# A minibinder for pyridoxamine 5'-phosphate oxidase

The site on this target, pyridoxamine 5'-phosphate oxidase from Campylobacterales, posed a problem of mixed chemistry. Prolines, tyrosines and aliphatic side chains lay among amides and several lysines, so a binder had to cover nonpolar surface while leaving polar groups with partners or access to water.

Target sequence: MMDLKEIAQFLDDNAPAFLATLGTCGNPRVRPIQSPLLVGDKIYFCTANTKGLFKHIKNYNDIEFCSCAKDGTFLRLRANAVFEPNLEVKKMMFKKYPYLVNLYETPQNPKFEVFYLDHLSARMQFMNGEFKLFKA

Starting design, an 87-residue minibinder: GIDLDELSEEELALLAKLSPKAQKVFEKYQKAYKTVKEAGAKGEGIGSVSATGLFLIWSLMDEYEDELSEKELQKLFRLIMSYYRRN

Computed backbone of the complex, before any changes:
């Protein structure tokens, strides 16, 4: 079994992850995402509410990520994305990712959103055929 | 403002062909990437500086896709990519 710290560390080490969402027309949509932040028992990400992924998640919040290490280890995550009006997490995002100042100026920017992964399930697949699971 | 001293002659020419809105997007990129590099030099950054630099390109292109014409986006991408590769 793996834990959230291992998942968050893998995402940090093997950025970007690739996030799949259901498009508003019902088709799959995919893009890179790079902002994992572990706070307590939740992994957060940030985005702008002007991006397509925000609209997709507001319409249907079941999502999947994948990330692959250079050695071929493959992480797949499934979750329900939940946007949260949490200024303290937003401030922590700016601390972890200082370049956000150049994009949003302040954590209070009305375009700046954070979401966490609810009902997270994950599978890490190793090249030797072994795997690790997580289920929240 | 844009740090013109960091740009090559070719990049200055590309910049001059951009609209003010596209120039502002380049300014955001230049400042953000300098911040990523400064954090990396201090050991404060998370992950790869170069990978984050690429992610910022994709993120900004995606964010402004509907605000700029296709031709303007191509010119902006050429400028940003040239800057990224040299820095």
């Amino acid at each position: 079994m793996m834990d959230l710290k291992e998942i968050a560390q893998f995402l940090d080490d093997n950025a970007p992850a690739f996030l799949a969402t259901l498009g508003t027309c019902g088709n799959p949509r995919v893009r890179p995402i790079q902002s994992p932040l572990l706070v307590g028992d939740k992994i957060y990400f940030c985005t702008a509410n002007t991006k397509g992924l925000f609209k997709h998640i507001k319409n249907y919040n079941d999502i999947e990520f994948c990330s692959c290490a250079k050695d071929g280890t493959f992480l797949r995550l499934r979750a329900n994305a939940v946007f949260e009006p949490n200024l303290e997490v937003k401030k922590m995002m700016f601390k972890k990712y200082p370049y956000l100042v150049n994009l949003y100026e302040t954590p209070q920017n009305p375009k700046f959103e954070v979401f966490y992964l609810d009902h997270l399930s994950a599978r890490m697949q190793f090249m030797n055929g072994e795997f690790k699971l997580f289920k929240a | 403002g844009i740090d013109l001293d960091e740009l090559s002659e070719e990049e200055l020419a590309l910049l001059a062909k951009l609209s003010p809105k596209a120039q502002k997007v380049f300014e955001k990129y230049q400042k953000a990437y300098k911040t990523v590099k400064e954090a990396g030099a201090k050991g404060e950054g998370i992950g790869s500086v170069s990978a984050t630099g690429l992610f910022l390109i994709w993120s900004l292109m995606d964010e402004y896709e509907d605000e700029l014409s296709e031709k303007e986006l191509q010119k902006l991408f050429r400028l940003i990519m040239s800057y990224y590769r040299r820095n």

All structures, and all judgments of stronger, weaker or unchanged binding, were computed rather than measured. Each trial was made from and compared with the parent, the best design up to that point. At the start, binder helix 2 lay against the target's P98, Y99 and N102, and helix 3 against its P32 to Q34 strand, K51 and Y99. The loop between the helices reached the target's D12 and K96.

## The helix faces against the target's P32, Y99 and L103

In trial 1, the binder carrying L60I was predicted to attach about as firmly as the parent. On helix 3, L60 had only grazed the target's L103, whereas isoleucine rested against it. This closer fit between aliphatic side chains brought no evident benefit, and the mutation was not kept.

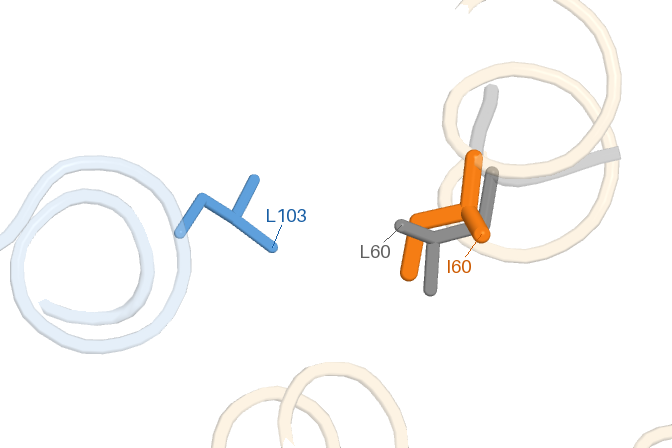
L60I beside the target's L103, with the old side chain in gray, the new one in orange and the target in blue. Here and below, any dashes link polar atoms that lie close in one sampled model; only those that persist from model to model count as bonds in the text.

With F55Y+L56I in trial 2, predicted binding improved, and this design became the parent. Both helix 3 positions kept their target partners: P32, I33 and Q34 for position 55, and Y99 for position 56. Tyrosine added a hydroxyl to the ring, and isoleucine moved a branch nearer the backbone. Either may have refined the fit, but the unchanged contacts did not explain the gain.

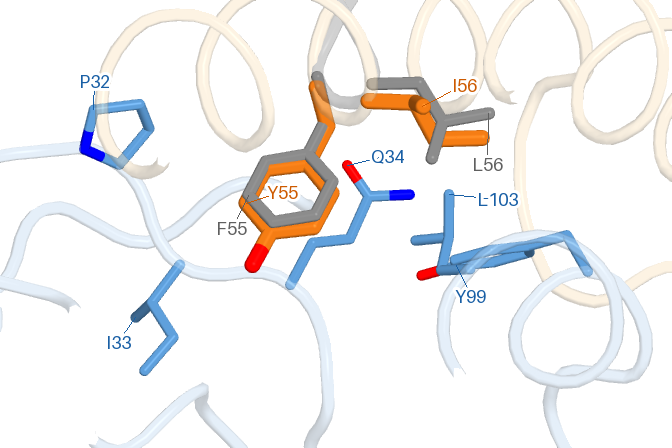
F55Y+L56I with the target's P32, I33, Q34, Y99 and L103.

In trial 3, A32T+E63T was a large loss for modelled binding. On helix 2, A32 had touched only the target's N102, and threonine also met Y99 and L103. On helix 3, E63 had lain against the target's A48 and K51, and the shorter threonine hardly reached K51. The binder's K31 lost the target's N102, while its K28 and I46 gained the target's L103 and Y97, respectively. Crowding at position 32 or lost reach at 63 could have been responsible.

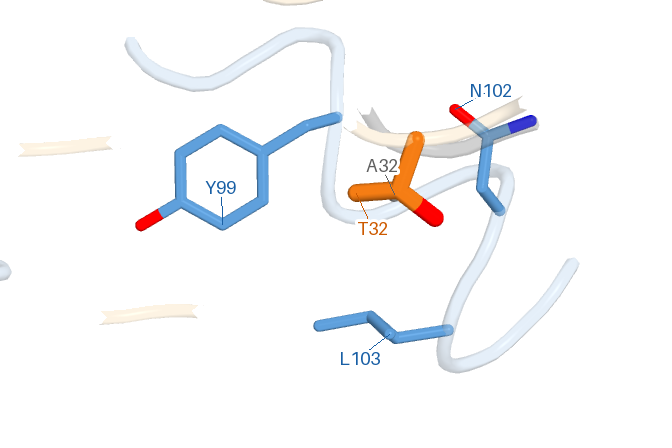
A32T with the target's Y99, N102 and L103.

Carrying T35W+Y55S in trial 4, the binder was expected to attach far less firmly. In the parent, T35 on helix 2 sat against the target's P98 and Y99 and hydrogen-bonded to N102, while Y55 covered the target's strand. The variant could not be placed reliably. Plausibly tryptophan was too bulky for the threonine's space, serine too small to replace a ring, or both.

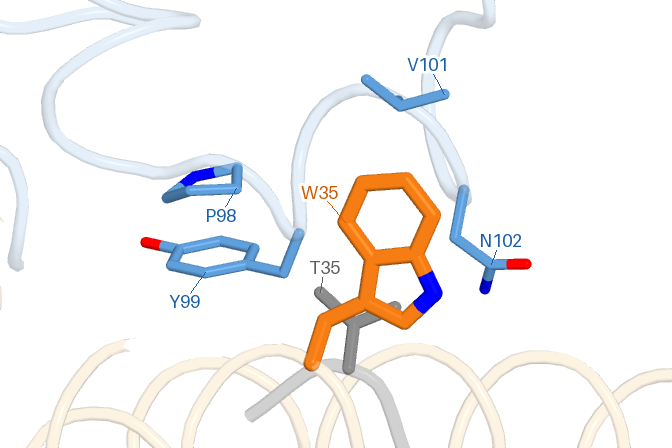
T35W with the target's P98, Y99, V101 and N102.

With K31Y+Y55R in trial 5, computed binding weakened greatly. The binder's K31, on helix 2, had leaned on the target's N102, and its Y55 on the target's P32, I33 and Q34. No dependable arrangement emerged for the variant. A flexible, charged arginine may have been a poor substitute for a ring on that strand, though the tyrosine at 31 could also have contributed.

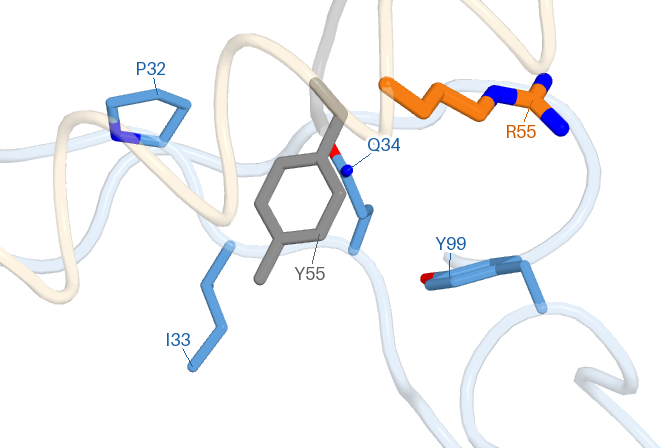
Y55R with the target's P32, I33, Q34 and Y99.

## Helix 3 and the target's lysines

E63K, alone in trial 6, was a large predicted loss for binding. The parent's glutamate had rested against the target's A48 and K51, and with its charge reversed the complex could not be modelled with confidence. Because the target's K51 and K111 lay nearby, repulsion between positive charges was a reasonable inference.

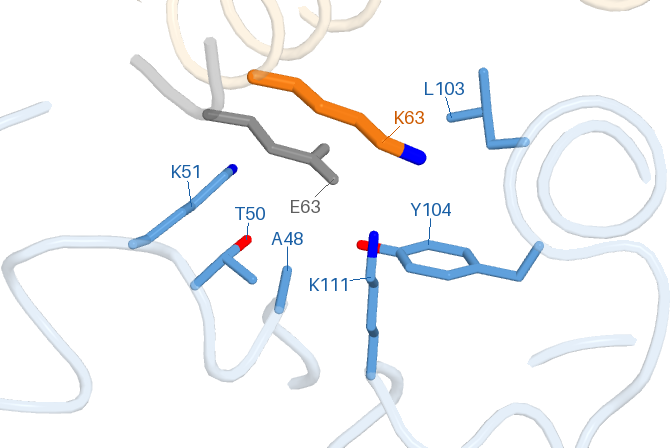
E63K with the target's A48, T50, K51, Y104 and K111.

In trial 7, the binder carrying E63M was predicted to attach more firmly, and it became the parent. Methionine kept the contacts with the target's A48 and K51, added Y104, and made a backbone hydrogen bond with T50. Elsewhere, the binder's K28 and D66 formed salt bridges with the target's E105 and K55, respectively, and its D62 settled against the target's K51. Together with the lysine result, this suggested that position 63 tolerated a negative charge but was better served by a long nonpolar side chain that could reach the tyrosine.

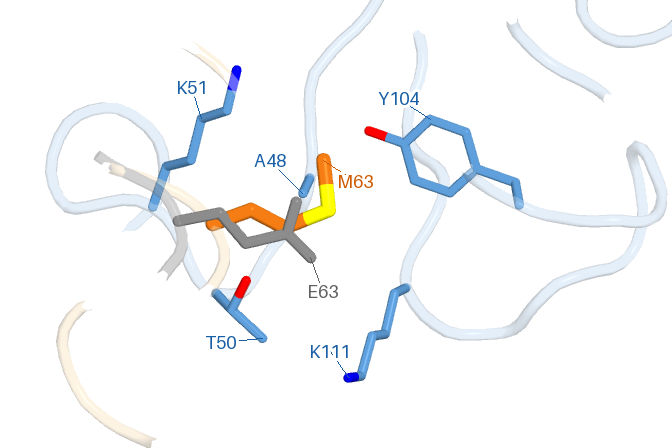
E63M with the target's A48, T50, K51, Y104 and K111.

With S59A+E67K in trial 8, modelled binding weakened sharply. Alanine lacked the hydroxyl of S59, which had hydrogen-bonded to the target's K51, and only brushed K51 and L103. Further along helix 3, the salt bridge from E67 to the target's K111 gave way to two neighboring positive charges. The binder's M63 also lost the target's A48 and T50, and its K28 lost a hydrogen bond to the target's L103 backbone. Each mutation removed a polar pairing, so the loss could not be assigned to one.

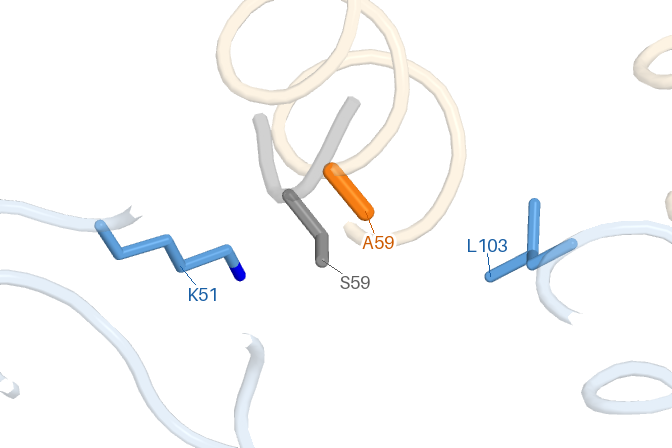
S59A with the target's K51 and L103.

I56L+D62F, in trial 9, was a large loss for computed binding. In this parent, I56 touched the target's Y99 and L103, whereas leucine kept only Y99. Phenylalanine at 62 still lay against the target's K51 but offered it no opposite charge. Reduced packing, weaker electrostatic attraction or both may have mattered.

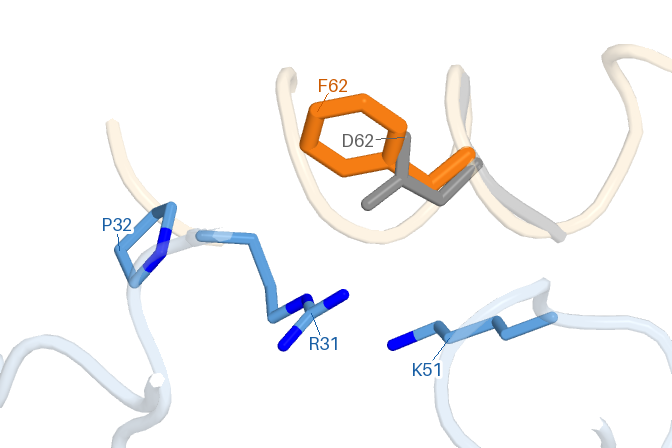
D62F with the target's R31, P32 and K51.

Carrying S59N in trial 10, the binder was expected to attach less firmly. Asparagine hydrogen-bonded to the target's K51 just as serine had, so the contacts did not account for the decline. The larger amide may have fitted less comfortably between helix 3 and the target.

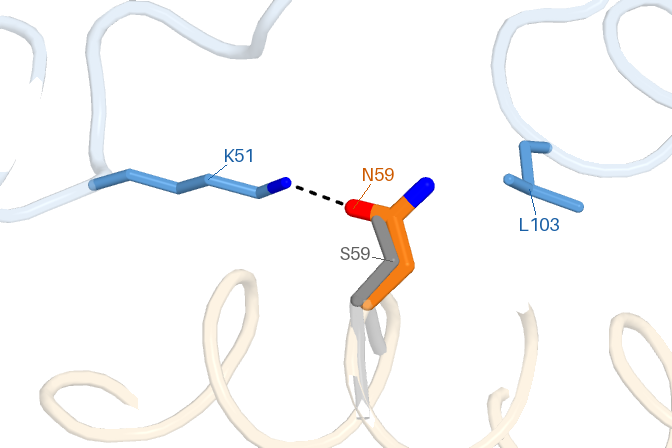
S59N with the target's K51 and L103.

## The binder's loop and the adjoining helices

With I46P in trial 11, predicted binding held roughly steady, and the parent was retained. In the binder's loop, isoleucine had touched the target's D12 and K96, while proline met Y97 instead. That the loop accepted a stiffer residue and a different partner suggested that its original contacts were replaceable.

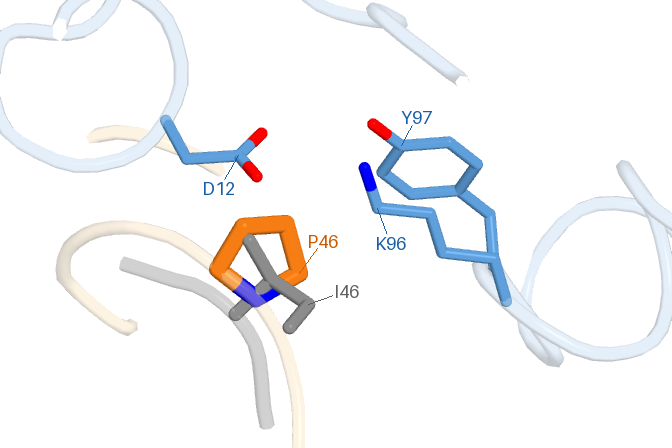
I46P with the target's D12, K96 and Y97.

In trial 12, A51L+Y55H was a heavy loss for modelled binding. On helix 3, A51 had skimmed the target's Q34, and leucine added only faint contact with A15 and P16. Histidine at 55 kept the target's Q34 but gave up P32 and I33. The binder's M63 lost the target's A48 and T50, and its D66 lost the salt bridge to the target's K55. The smaller ring or the added bulk at 51 may have shifted the whole helix.

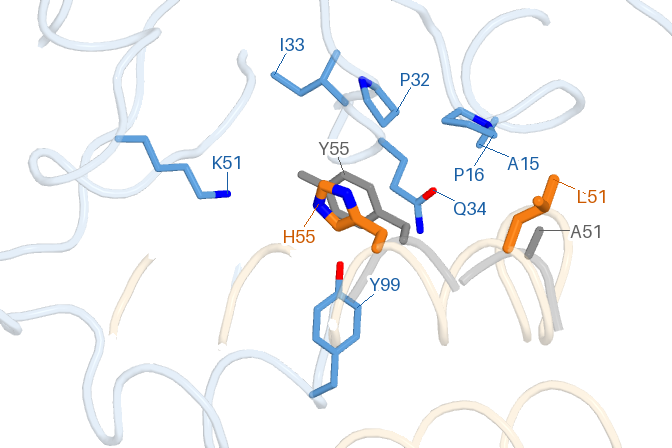
A51L+Y55H with the target's A15, P16, P32, I33 and Q34.

The binder carrying A32K in trial 13 was predicted to attach far less firmly. A32 had sat against the target's N102, and the lysine variant yielded no trustworthy placement. The threonine tried here earlier had also been part of a large loss, so the likeliest reading was that helix 2 approached the target too closely to admit a bigger side chain.

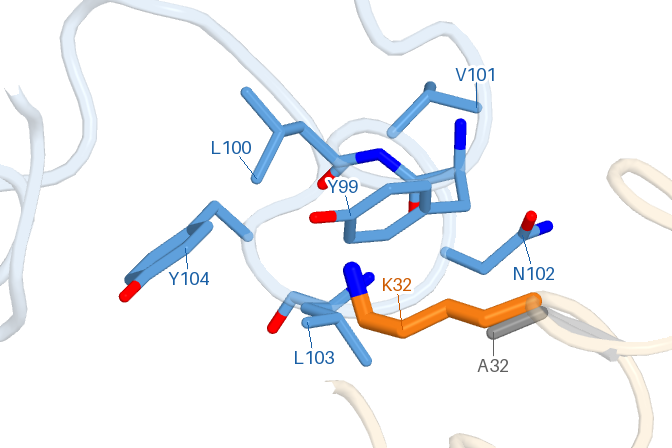
A32K laid onto the parent's pose, with the target's Y99 through Y104.

With K31E+Y55L in trial 14, computed binding weakened greatly. Glutamate at 31 still touched the target's N102, despite the reversed charge. Leucine at 55 kept the target's P32 and Q34 but traded I33 for P16, and the binder's M63 lost its backbone hydrogen bond with the target's T50. The strand may have needed a broad aromatic face, although an effect of the charge reversal could not be excluded.

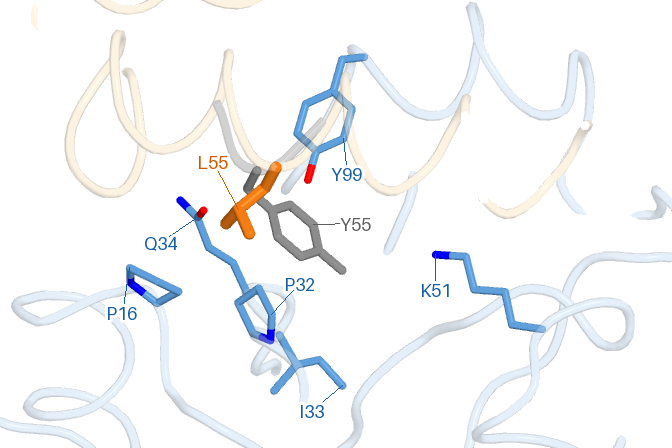
Y55L with the target's P16, P32, I33 and Q34.

K28R+Y55H, in trial 15, was a large predicted loss for binding. On helix 2, K28 had hydrogen-bonded to the target's L103 backbone and formed a salt bridge with E105. Arginine preserved the charge but changed its shape, while histidine offered the target's strand a smaller, more polar ring. The variant's position was too uncertain to show new contacts. Every replacement of Y55 had now accompanied a large loss, though always alongside a second mutation.

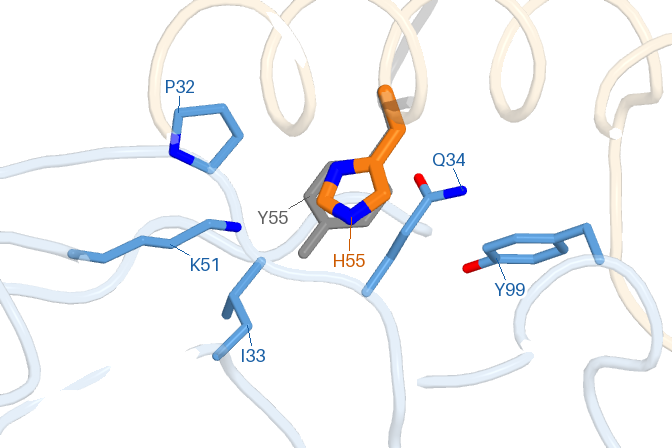
Y55H with the target's P32, I33, Q34, K51 and Y99.

## The rim near the target's P98 and A15

Carrying A39Q+I80M in trial 16, the binder was expected to attach more firmly, and it became the parent. On helix 2, A39 had made no consistent contact, whereas the longer glutamine reached the target's P98. Position 80, on helix 4, had no lasting contact as either residue. The added packing was the visible explanation, but an effect of methionine on the binder's own fold remained possible.

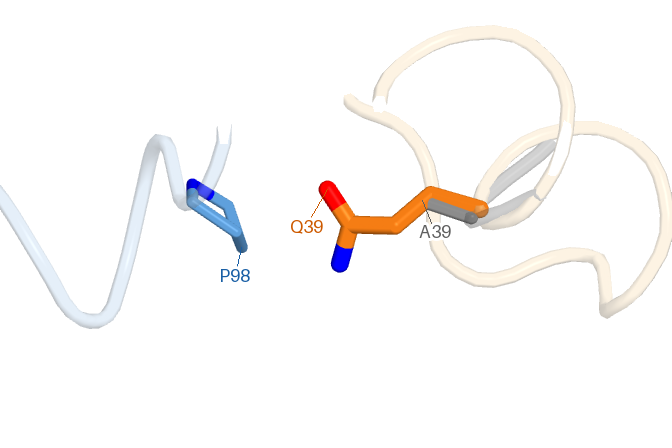
A39Q with the target's P98.

With A51R in trial 17, modelled binding held about steady, and the mutation was not kept. Alanine had lightly touched the target's A15 and Q34. Arginine hydrogen-bonded to the backbone of A15 but brought its positive charge close to the target's K70, and the two effects may have cancelled.

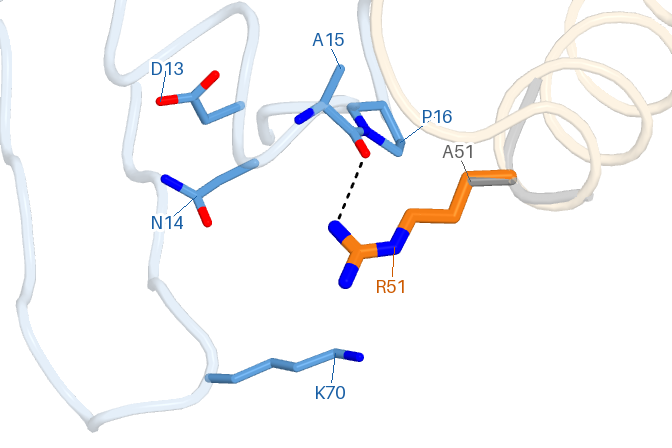
A51R with the target's D13, N14, A15, P16 and K70.

## The whole interface

The best design was the one from trial 16, carrying A39Q+F55Y+L56I+E63M+I80M. It was predicted to bind far better than the starting design, and its interface was modelled with confidence.

Final sequence: GIDLDELSEEELALLAKLSPKAQKVFEKYQKAYKTVKEQGAKGEGIGSVSATGLYIIWSLMDMYEDELSEKELQKLFRLMMSYYRRN

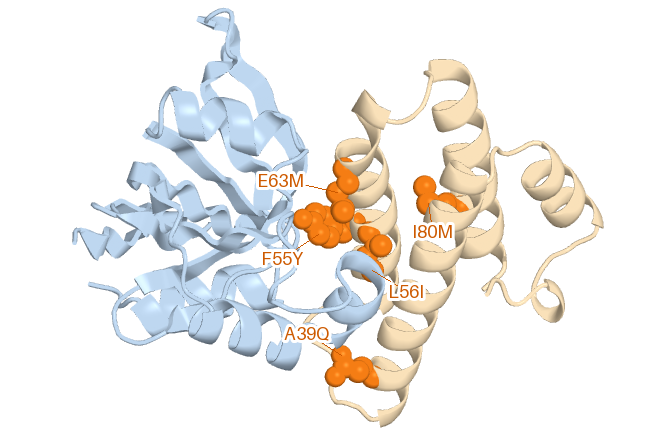
The final complex, with the target in pale blue, the binder in pale orange and the side chains that differ from the start as orange spheres.

The predictions favored a binder that gripped with helices 2 and 3. On helix 3, the clearest preference was for a long, uncharged methionine at 63, against the target's A48, K51 and Y104. Tyrosine at 55 over the target's strand and isoleucine at 56 against its Y99 were favored as a pair. A small hydrogen-bonding serine suited 59, and the best design kept acidic residues at 62, 66 and 67, facing the target's K51, K55 and K111.

On helix 2, the predictions favored a small alanine at 32. On the weaker evidence of paired mutations, they also favored lysines at 28 and 31, threonine at 35 and glutamine at 39. Binder positions 46, 51 and 60 each accepted a substitution with little predicted effect. The predictions argued against lysine at 32 or 63 and asparagine at 59 and, less conclusively, against replacing the binder's Y55 or removing the acids that faced the target's lysines.